# Exploring a nanobody interface on a DUF433 protein

The target was a DUF433 domain-containing protein from Solibacteraceae, and the sequence used may represent just one domain of it. The binder was a 117-residue nanobody, numbered here sequentially along its chain rather than by an antibody scheme.

Target sequence: MSAEKRARLNEIVSADPQLMHGTPCFRGTRVPVHLLLDDLKSGATINEFLAGCPSVPRSFVEAYLELAQDLVAECVVS

Starting nanobody: EVQLVESGGGLVQPGGSLRLSCAASGGTSSIFRMGWFRQAPGKEREFVAAINLDSGSTAYADSVKGRFTISADNSKNTAYLQMNSLKPEDTAVYYCAKDSYDGSRDWGQGTLVTVSS

The two are predicted to dock like this:
Amino acid sequence: MSAEKRARLNEIVSADPQLMHGTPCFRGTRVPVHLLLDDLKSGATINEFLAGCPSVPRSFVEAYLELAQDLVAECVVS
Amino acid sequence: EVQLVESGGGLVQPGGSLRLSCAASGGTSSIFRMGWFRQAPGKEREFVAAINLDSGSTAYADSVKGRFTISADNSKNTAYLQMNSLKPEDTAVYYCAKDSYDGSRDWGQGTLVTVSS
């Protein structure tokens, strides 16, 4: 993972061992990043997720999804 | 393992009301959000409502805003969905869901709501 991608990830996700057993959360929030995917898999929209988790900026959700795609592509190509 | 028990479904006329309950039991100490999804015959499952048990924040699908109210009793690990002004298009199986900090989503077995004359 490039230094640029790691820096971008660190801007949007945090994992604090003192909070939620180190579960990765959207930075500045107590909202686990896996909750976004759980909502989408269950039939919720991004708008519905954001309404229920108003502390999470939309831009963080979008960046998270872009980084996830980029990492998958990186693993396949390498 | 957490068990989810749904109740309150049934047959009601348009304009009527129902109250759904979802009680969580078992290892419930890490639950932070509960909610409902629904699925009508031949349709995709859709979001209805959710409540964050830590903050009290709620979310509703546009189709139910102003008519449905979600609430929770954290001491009982129970969520409630008050459904008012029911319409035929609300007919569906309603599934309770709960979210834990350290796990994936768990589902109830569903309760049928039928809104018909």
């Amino acid at each position: 993972m490039s230094a640029e991608k790691r820096a971008r990830l660190n801007e949007i996700v945090s994992a604090d061992p003192q909070l939620m057993h180190g579960t990765p959360c959207f930075r500045g929030t107590r909202v686990p990043v896996h909750l976004l995917l759980d909502d989408l898999k269950s039939g919720a929209t991004i708008n519905e997720f954001l309404a229920g988790c108003p502390s999470v900026p939309r831009s963080f959700v979008e960046a998270y999804l872009e980084l996830a795609q980029d990492l998958v592509a990186e693993c396949v190509v390498s | 393992e957490v068990q989810l028990v749904e109740s309150g479904g049934g047959l009601v006329q348009p304009g009527g009301s129902l109250r759904l309950s979802c009680a969580a039991s078992g290892g419930t100490s890490s639950i932070f959000r509960m909610g409902w999804f629904r699925q009508a015959p031949g349709k995709e499952r859709e979001f209805v409502a959710a409540i964050n048990l830590d903050s009290g924040s709620t979310a509703y699908a546009d189709s139910v805003k102003g008519r449905f109210t979600i609430s929770a009793d954290n001491s009982k690990n129970t969520a409630y969905l008050q459904m008012n002004s029911l319409k035929p298009e609300d007919t569906a199986v309603y599934y309770c869901a709960k979210d834990s900090y350290d796990g994936s989503r768990d589902w109830g077995q569903g309760t049928l709501v039928t809104v018909s004359s």

The site centred on a helical stretch of the target carrying His34, Leu35, Asp38, Asp39 and Ser42. Loop residues Met20, Thr23, Arg30 and Pro32 lay to one side, and a patch running from Ala44 to Pro54 completed the surface.

Every structure and binding outcome here came from computation, not from measurement. Each step made one swap in the template, meaning the best design up to that point, and was judged against it.

## Leucine in place of Asp99

This CDR3 swap was predicted to be unfavorable for binding. Asp99 had rested against the target's Leu35, close to the like charges of Asp38 and Asp39. Leucine kept the Leu35 contact and removed that apparent repulsion. Elsewhere, the binder's Asn52 gained a hydrogen bond to the target backbone and its Arg45 lost one, leaving no clear explanation for the decline.

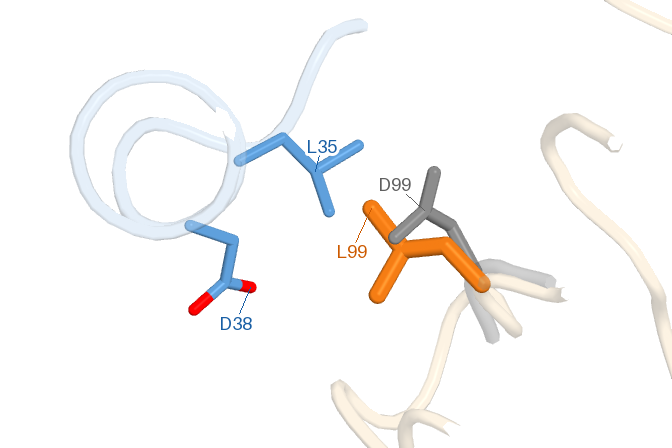
Leucine in place of Asp99 near target Leu35 and Asp38, with the old side chain gray, the new one orange and target residues blue. Dashes in these pictures mark polar contacts in a single prediction; a bond that most other predictions lack is treated as absent in the text.

## Serine in place of Arg105

The variant's predicted grip on the target loosened. Arg105, in CDR3, had lain against the target's Asp38, hydrogen-bonded to its backbone and to Ser42, and formed a salt bridge with Asp39. Short, uncharged serine only grazed His34 and Leu35, and new contacts elsewhere apparently could not compensate.

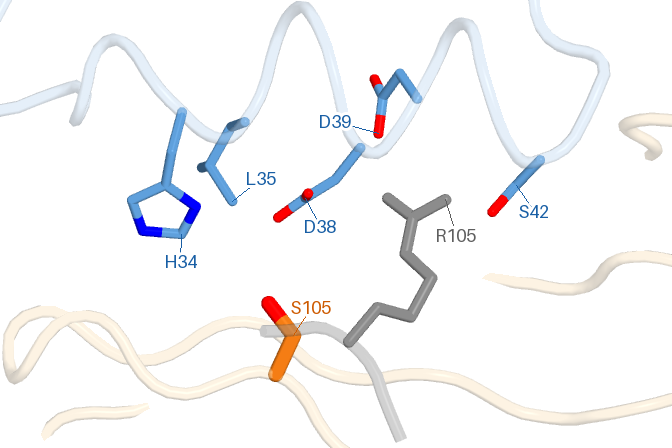
Serine in place of Arg105, with target His34, Leu35, Asp38, Asp39 and Ser42.

## Serine in place of Arg33

With this CDR1 swap, the complex was expected to form far less readily. Arg33 had leaned on the target's Leu35 and paired with Asp39. Serine offered neither the reach nor the charge, and the variant could not be placed reliably on the target.

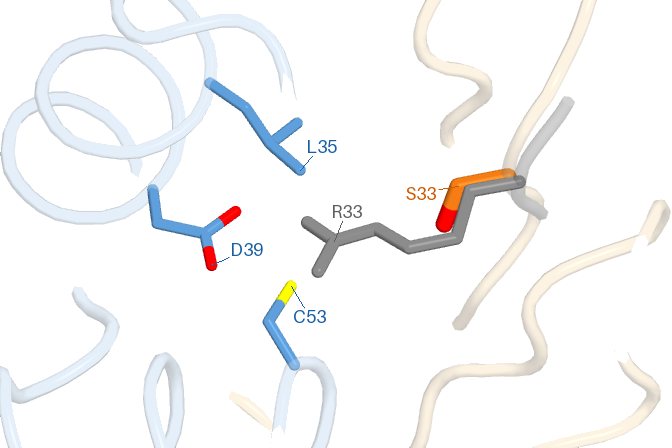
Serine in place of Arg33, overlaid on the earlier pose, with target Leu35, Asp39 and Cys53.

## Phenylalanine in place of Ser29

Once this CDR1 swap was introduced, the modelled interaction persisted essentially unaltered. Neither residue made lasting contact with the target, so the added ring probably had nothing to engage. The starting design remained the template.

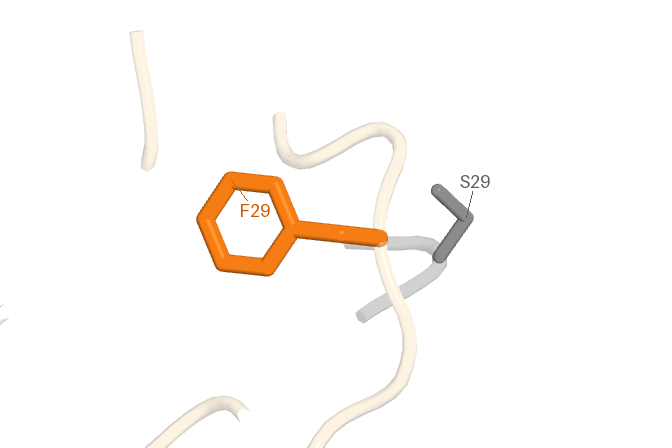
Phenylalanine in place of Ser29, with no target residue near enough to draw.

## Valine in place of Tyr101

The call for this CDR3 swap was that predicted binding went up. Tyr101 had touched the target's Met20 while its backbone hydrogen-bonded to His34. Valine preserved both interactions and also nestled against Thr23, and the binder's Phe32 now reached Met20. A compact, branched side chain seemed to fit this corner better than a large ring. This variant became the template.

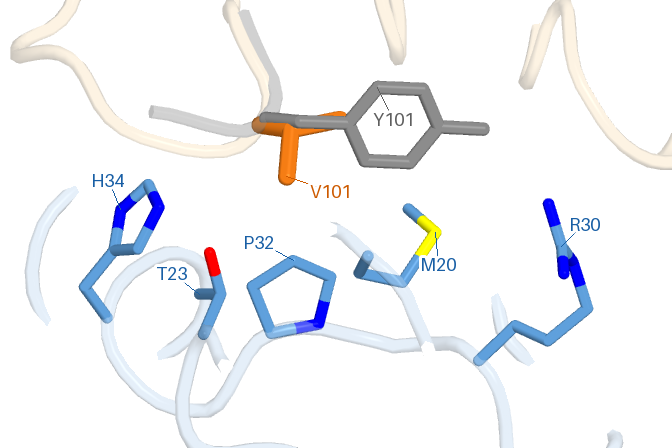
Valine in place of Tyr101, with target Met20, Thr23, Arg30, Pro32 and His34.

## Serine in place of Thr58

This CDR2 swap was computed to be about neutral for binding. Both residues merely brushed the target's Ala51 and Gly52, so threonine's extra methyl group seemed to matter little. The template kept Thr58.

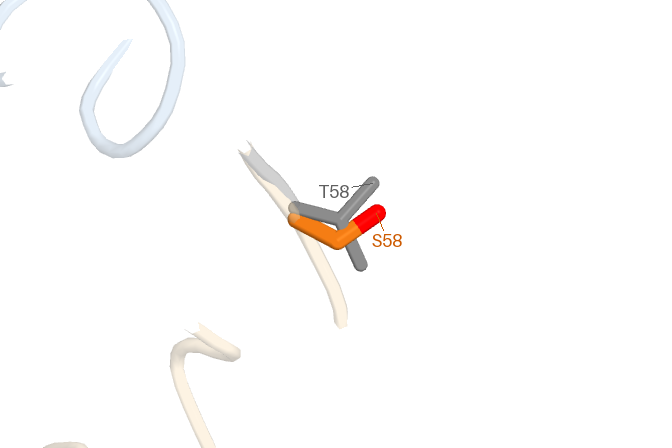
Serine in place of Thr58, with no target residue close enough to show.

## Tyrosine in place of Arg33

The modelled grip loosened sharply. Tyrosine was large and could donate a hydrogen bond, but it could not reproduce arginine's salt bridge with the target's Asp39. No convincing bound arrangement emerged, suggesting that bulk was no substitute for charge.

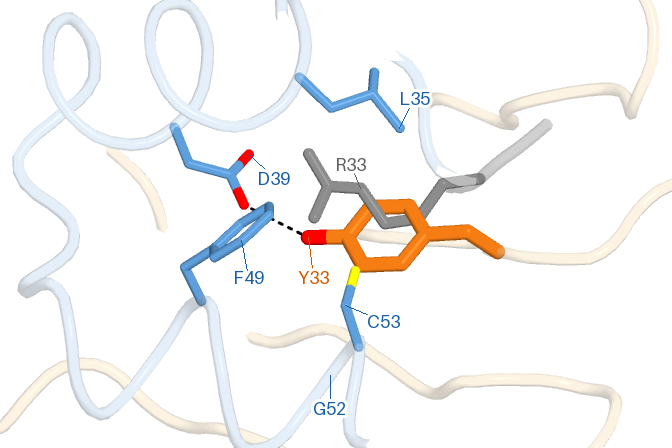
Tyrosine in place of Arg33, with target Leu35, Asp39, Phe49, Gly52 and Cys53.

## Isoleucine in place of Arg105

The complex was predicted to form much less readily. Isoleucine had no polar side-chain atoms to take over arginine's bonds to the target's Asp38, Asp39 and Ser42. The binding geometry became uncertain, plausibly because a greasy group was a poor partner for this acidic patch.

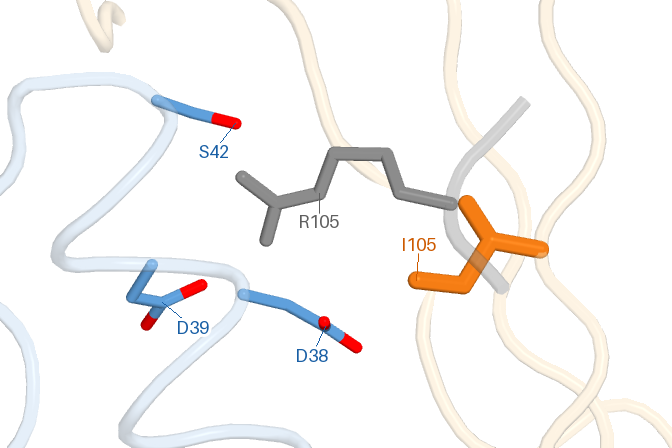
Isoleucine in place of Arg105, with target Asp38, Asp39 and Ser42.

## Threonine in place of Arg105

The computed interaction weakened greatly, again without a dependable pose. Threonine had a hydroxyl but, like serine and isoleucine, lacked the length and positive charge with which arginine had engaged the target's Asp38, Asp39 and Ser42. That shared shortfall probably explained why all of them lost ground.

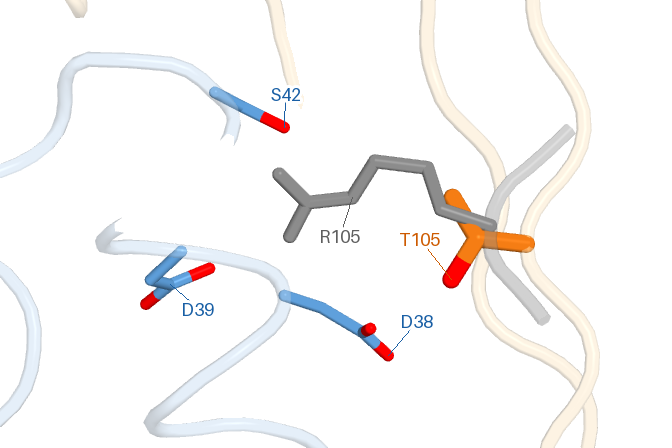
Threonine in place of Arg105, superimposed on the earlier pose, with target Asp38, Asp39 and Ser42.

## Histidine in place of Val101

Here predicted binding was down. Histidine still touched the target's Met20 and now met Arg30, hydrogen-bonding to its backbone. It gave up valine's Thr23 contact and backbone bond to His34, although the binder's Gly103 picked up a bond to that histidine.

The binder's Phe32 also lost Met20, and a salt bridge that the template's Asp54 made with the target's Arg30 disappeared. The ring seemed to disturb more than it added, so Val101 stayed.

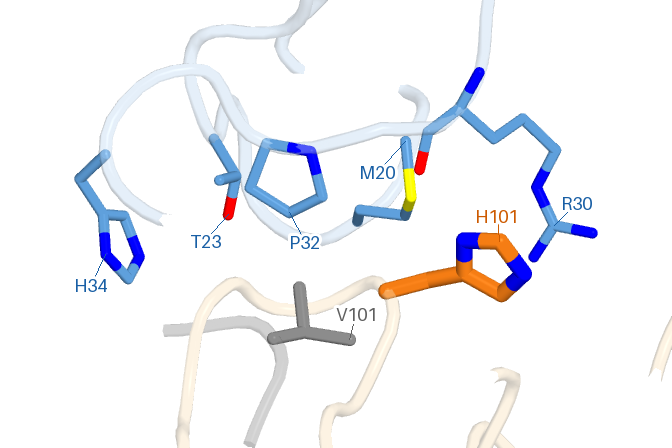
Histidine in place of Val101, with target Met20, Thr23, Arg30, Pro32 and His34.

## Isoleucine in place of Arg33

This swap was predicted to be highly unfavorable for binding. A hydrophobic residue might have suited the target's nearby Leu35, but it offered nothing to Asp39, arginine's charged partner. The variant had no trustworthy placement on the target.

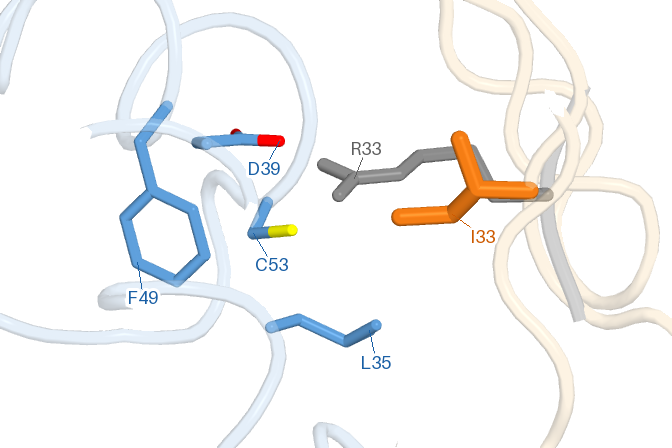
Isoleucine in place of Arg33, laid over the earlier pose, with target Leu35, Asp39, Phe49 and Cys53.

## Asparagine in place of Arg33

The expected grip slackened severely, and the pose was again unresolved. Asparagine was polar but short and neutral, unable to form the salt bridge with the target's Asp39. Small, aromatic, aliphatic and amide replacements had all fared badly, pointing to a need for arginine's charge and reach.

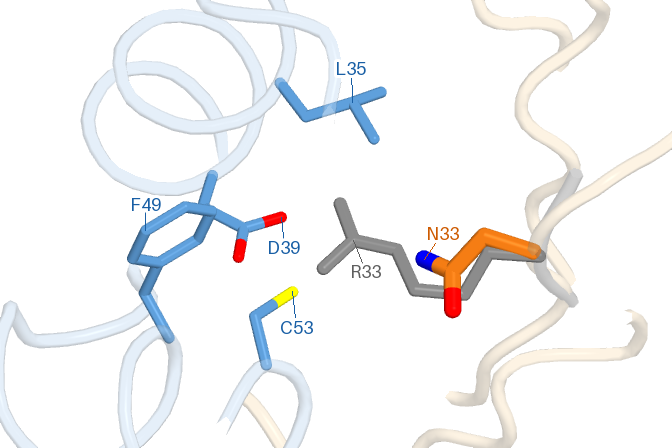
Asparagine in place of Arg33, overlaid on the earlier pose, with target Leu35, Asp39, Phe49 and Cys53.

## Alanine in place of Val101

The modelled complex formed less readily. Alanine only skimmed the target's Met20, losing both the Thr23 contact and the backbone bond to His34. Smaller was evidently not always better: valine seemed to fill a space that alanine left open and the rings fitted less well.

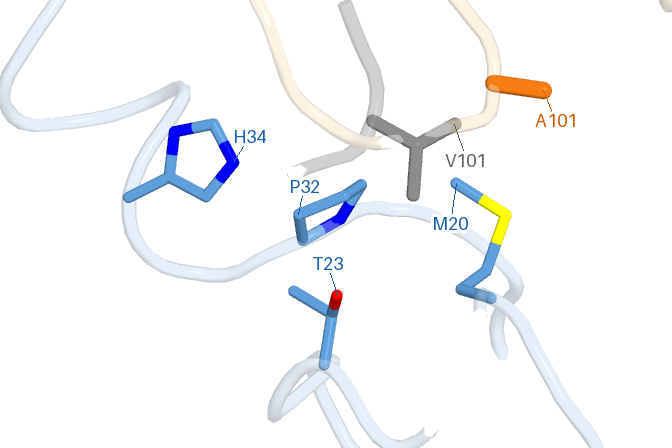
Alanine in place of Val101, with target Met20, Thr23, Pro32 and His34.

## Leucine in place of Asp54

With this CDR2 swap, the predicted interaction weakened dramatically. Asp54 had formed a salt bridge with the target's Arg30, whereas leucine found no stable contact. The binder's Val101 also lost its backbone bond to His34, hinting that the charge pair helped hold this side of the interface in position.

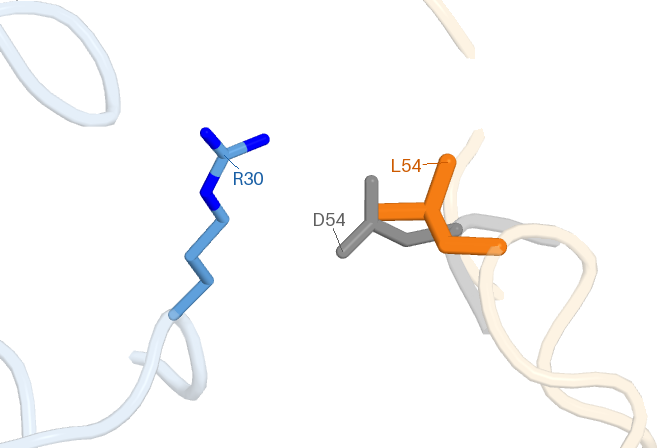
Leucine in place of Asp54, with target Arg30.

## Isoleucine in place of Asp99

Computed binding was far down. Like leucine, isoleucine removed a negative charge from beside the target's Asp38 and Asp39 and might have been expected to suit Leu35. Yet no reliable pose was found, a result that aspartate's contacts with the target did not explain.

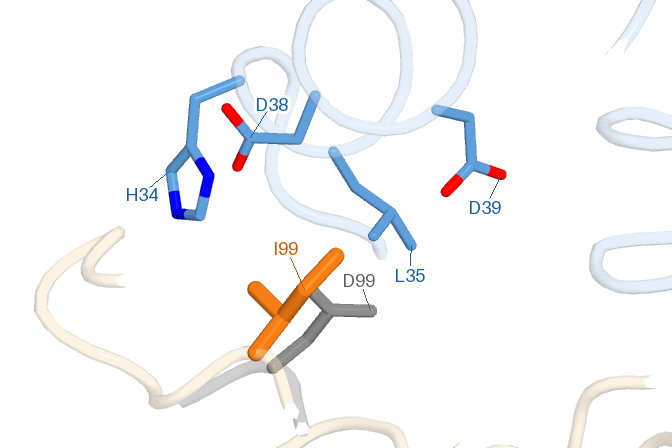
Isoleucine in place of Asp99, with target His34, Leu35, Asp38 and Asp39.

## Tyrosine in place of Phe32

This CDR1 swap was predicted to be favorable for binding. Phe32 had sat against the target's Met20, Val31, Pro32 and Leu35. Tyrosine retained all but Val31 and added a hydrogen bond to the backbone of Arg30. The gain probably came from giving a well-seated ring a hydroxyl within reach of a partner. Tyr32 joined Val101 in the template.

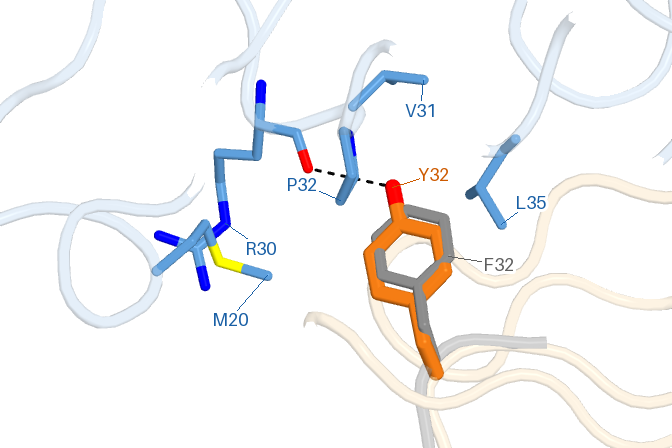
Tyrosine in place of Phe32, with target Met20, Arg30, Val31, Pro32 and Leu35.

## Asparagine in place of Asp99

The predicted grip loosened drastically. Asparagine kept the contact with the target's Leu35 and turned a like-charge encounter into a hydrogen bond with Asp38. Meanwhile, the binder's Val101 traded its packing against Thr23 for a backbone hydrogen bond to it.

These changes hardly accounted for so large a drop. Every replacement at position 99 had removed the negative charge, so perhaps that charge helped organize the binder's own Arg33 and Arg105, though this remained conjecture. Asp99 stayed.

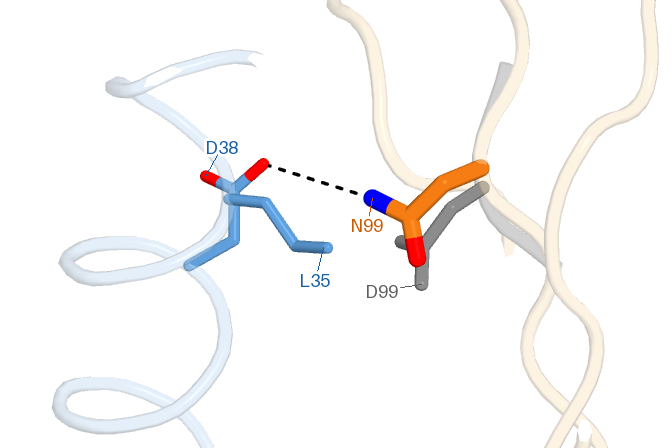
Asparagine in place of Asp99, with target Leu35 and Asp38.

## The resulting design

The best design carried valine in place of Tyr101 and tyrosine in place of Phe32. It was predicted to bind far better than the starting nanobody, with a confidently modelled interface.

Final nanobody: EVQLVESGGGLVQPGGSLRLSCAASGGTSSIYRMGWFRQAPGKEREFVAAINLDSGSTAYADSVKGRFTISADNSKNTAYLQMNSLKPEDTAVYYCAKDSVDGSRDWGQGTLVTVSS

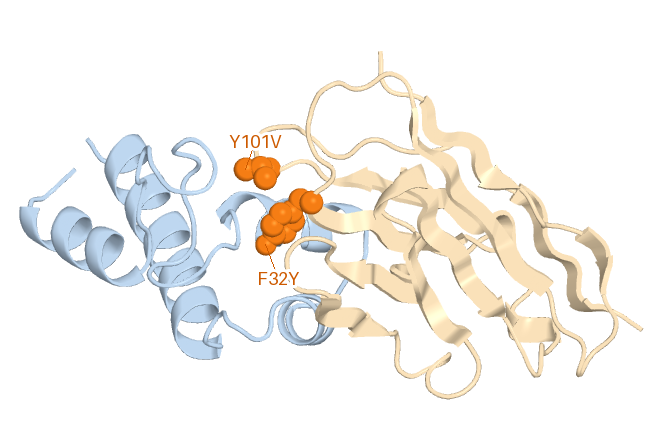
The whole final complex, with the target pale blue, the binder pale orange and side chains that differ from the start as orange spheres.

## What this target wants from a binder

The predictions favored charged anchors: binder Arg33 and Arg105 facing the target's Asp39, and binder Asp54 facing its Arg30. Around the target's Met20, they favored a careful fit, with tyrosine at binder position 32 for packing plus a backbone hydrogen bond, and valine at 101 over either a ring or alanine.

The binder's framework residues Phe37, Arg45, Phe47 and Trp107 covered the target's Ser42, Ala44 and Glu48, while its Ser57 and Ala59 met Pro54 and Ala51, though none of these was varied. The swaps at peripheral binder positions 29 and 58 made little difference.

Above all, the predictions argued against neutralizing binder positions 33, 54, 99 and 105. That included Asp99, which looked out of place beside the target's acidic residues but outperformed every replacement tried.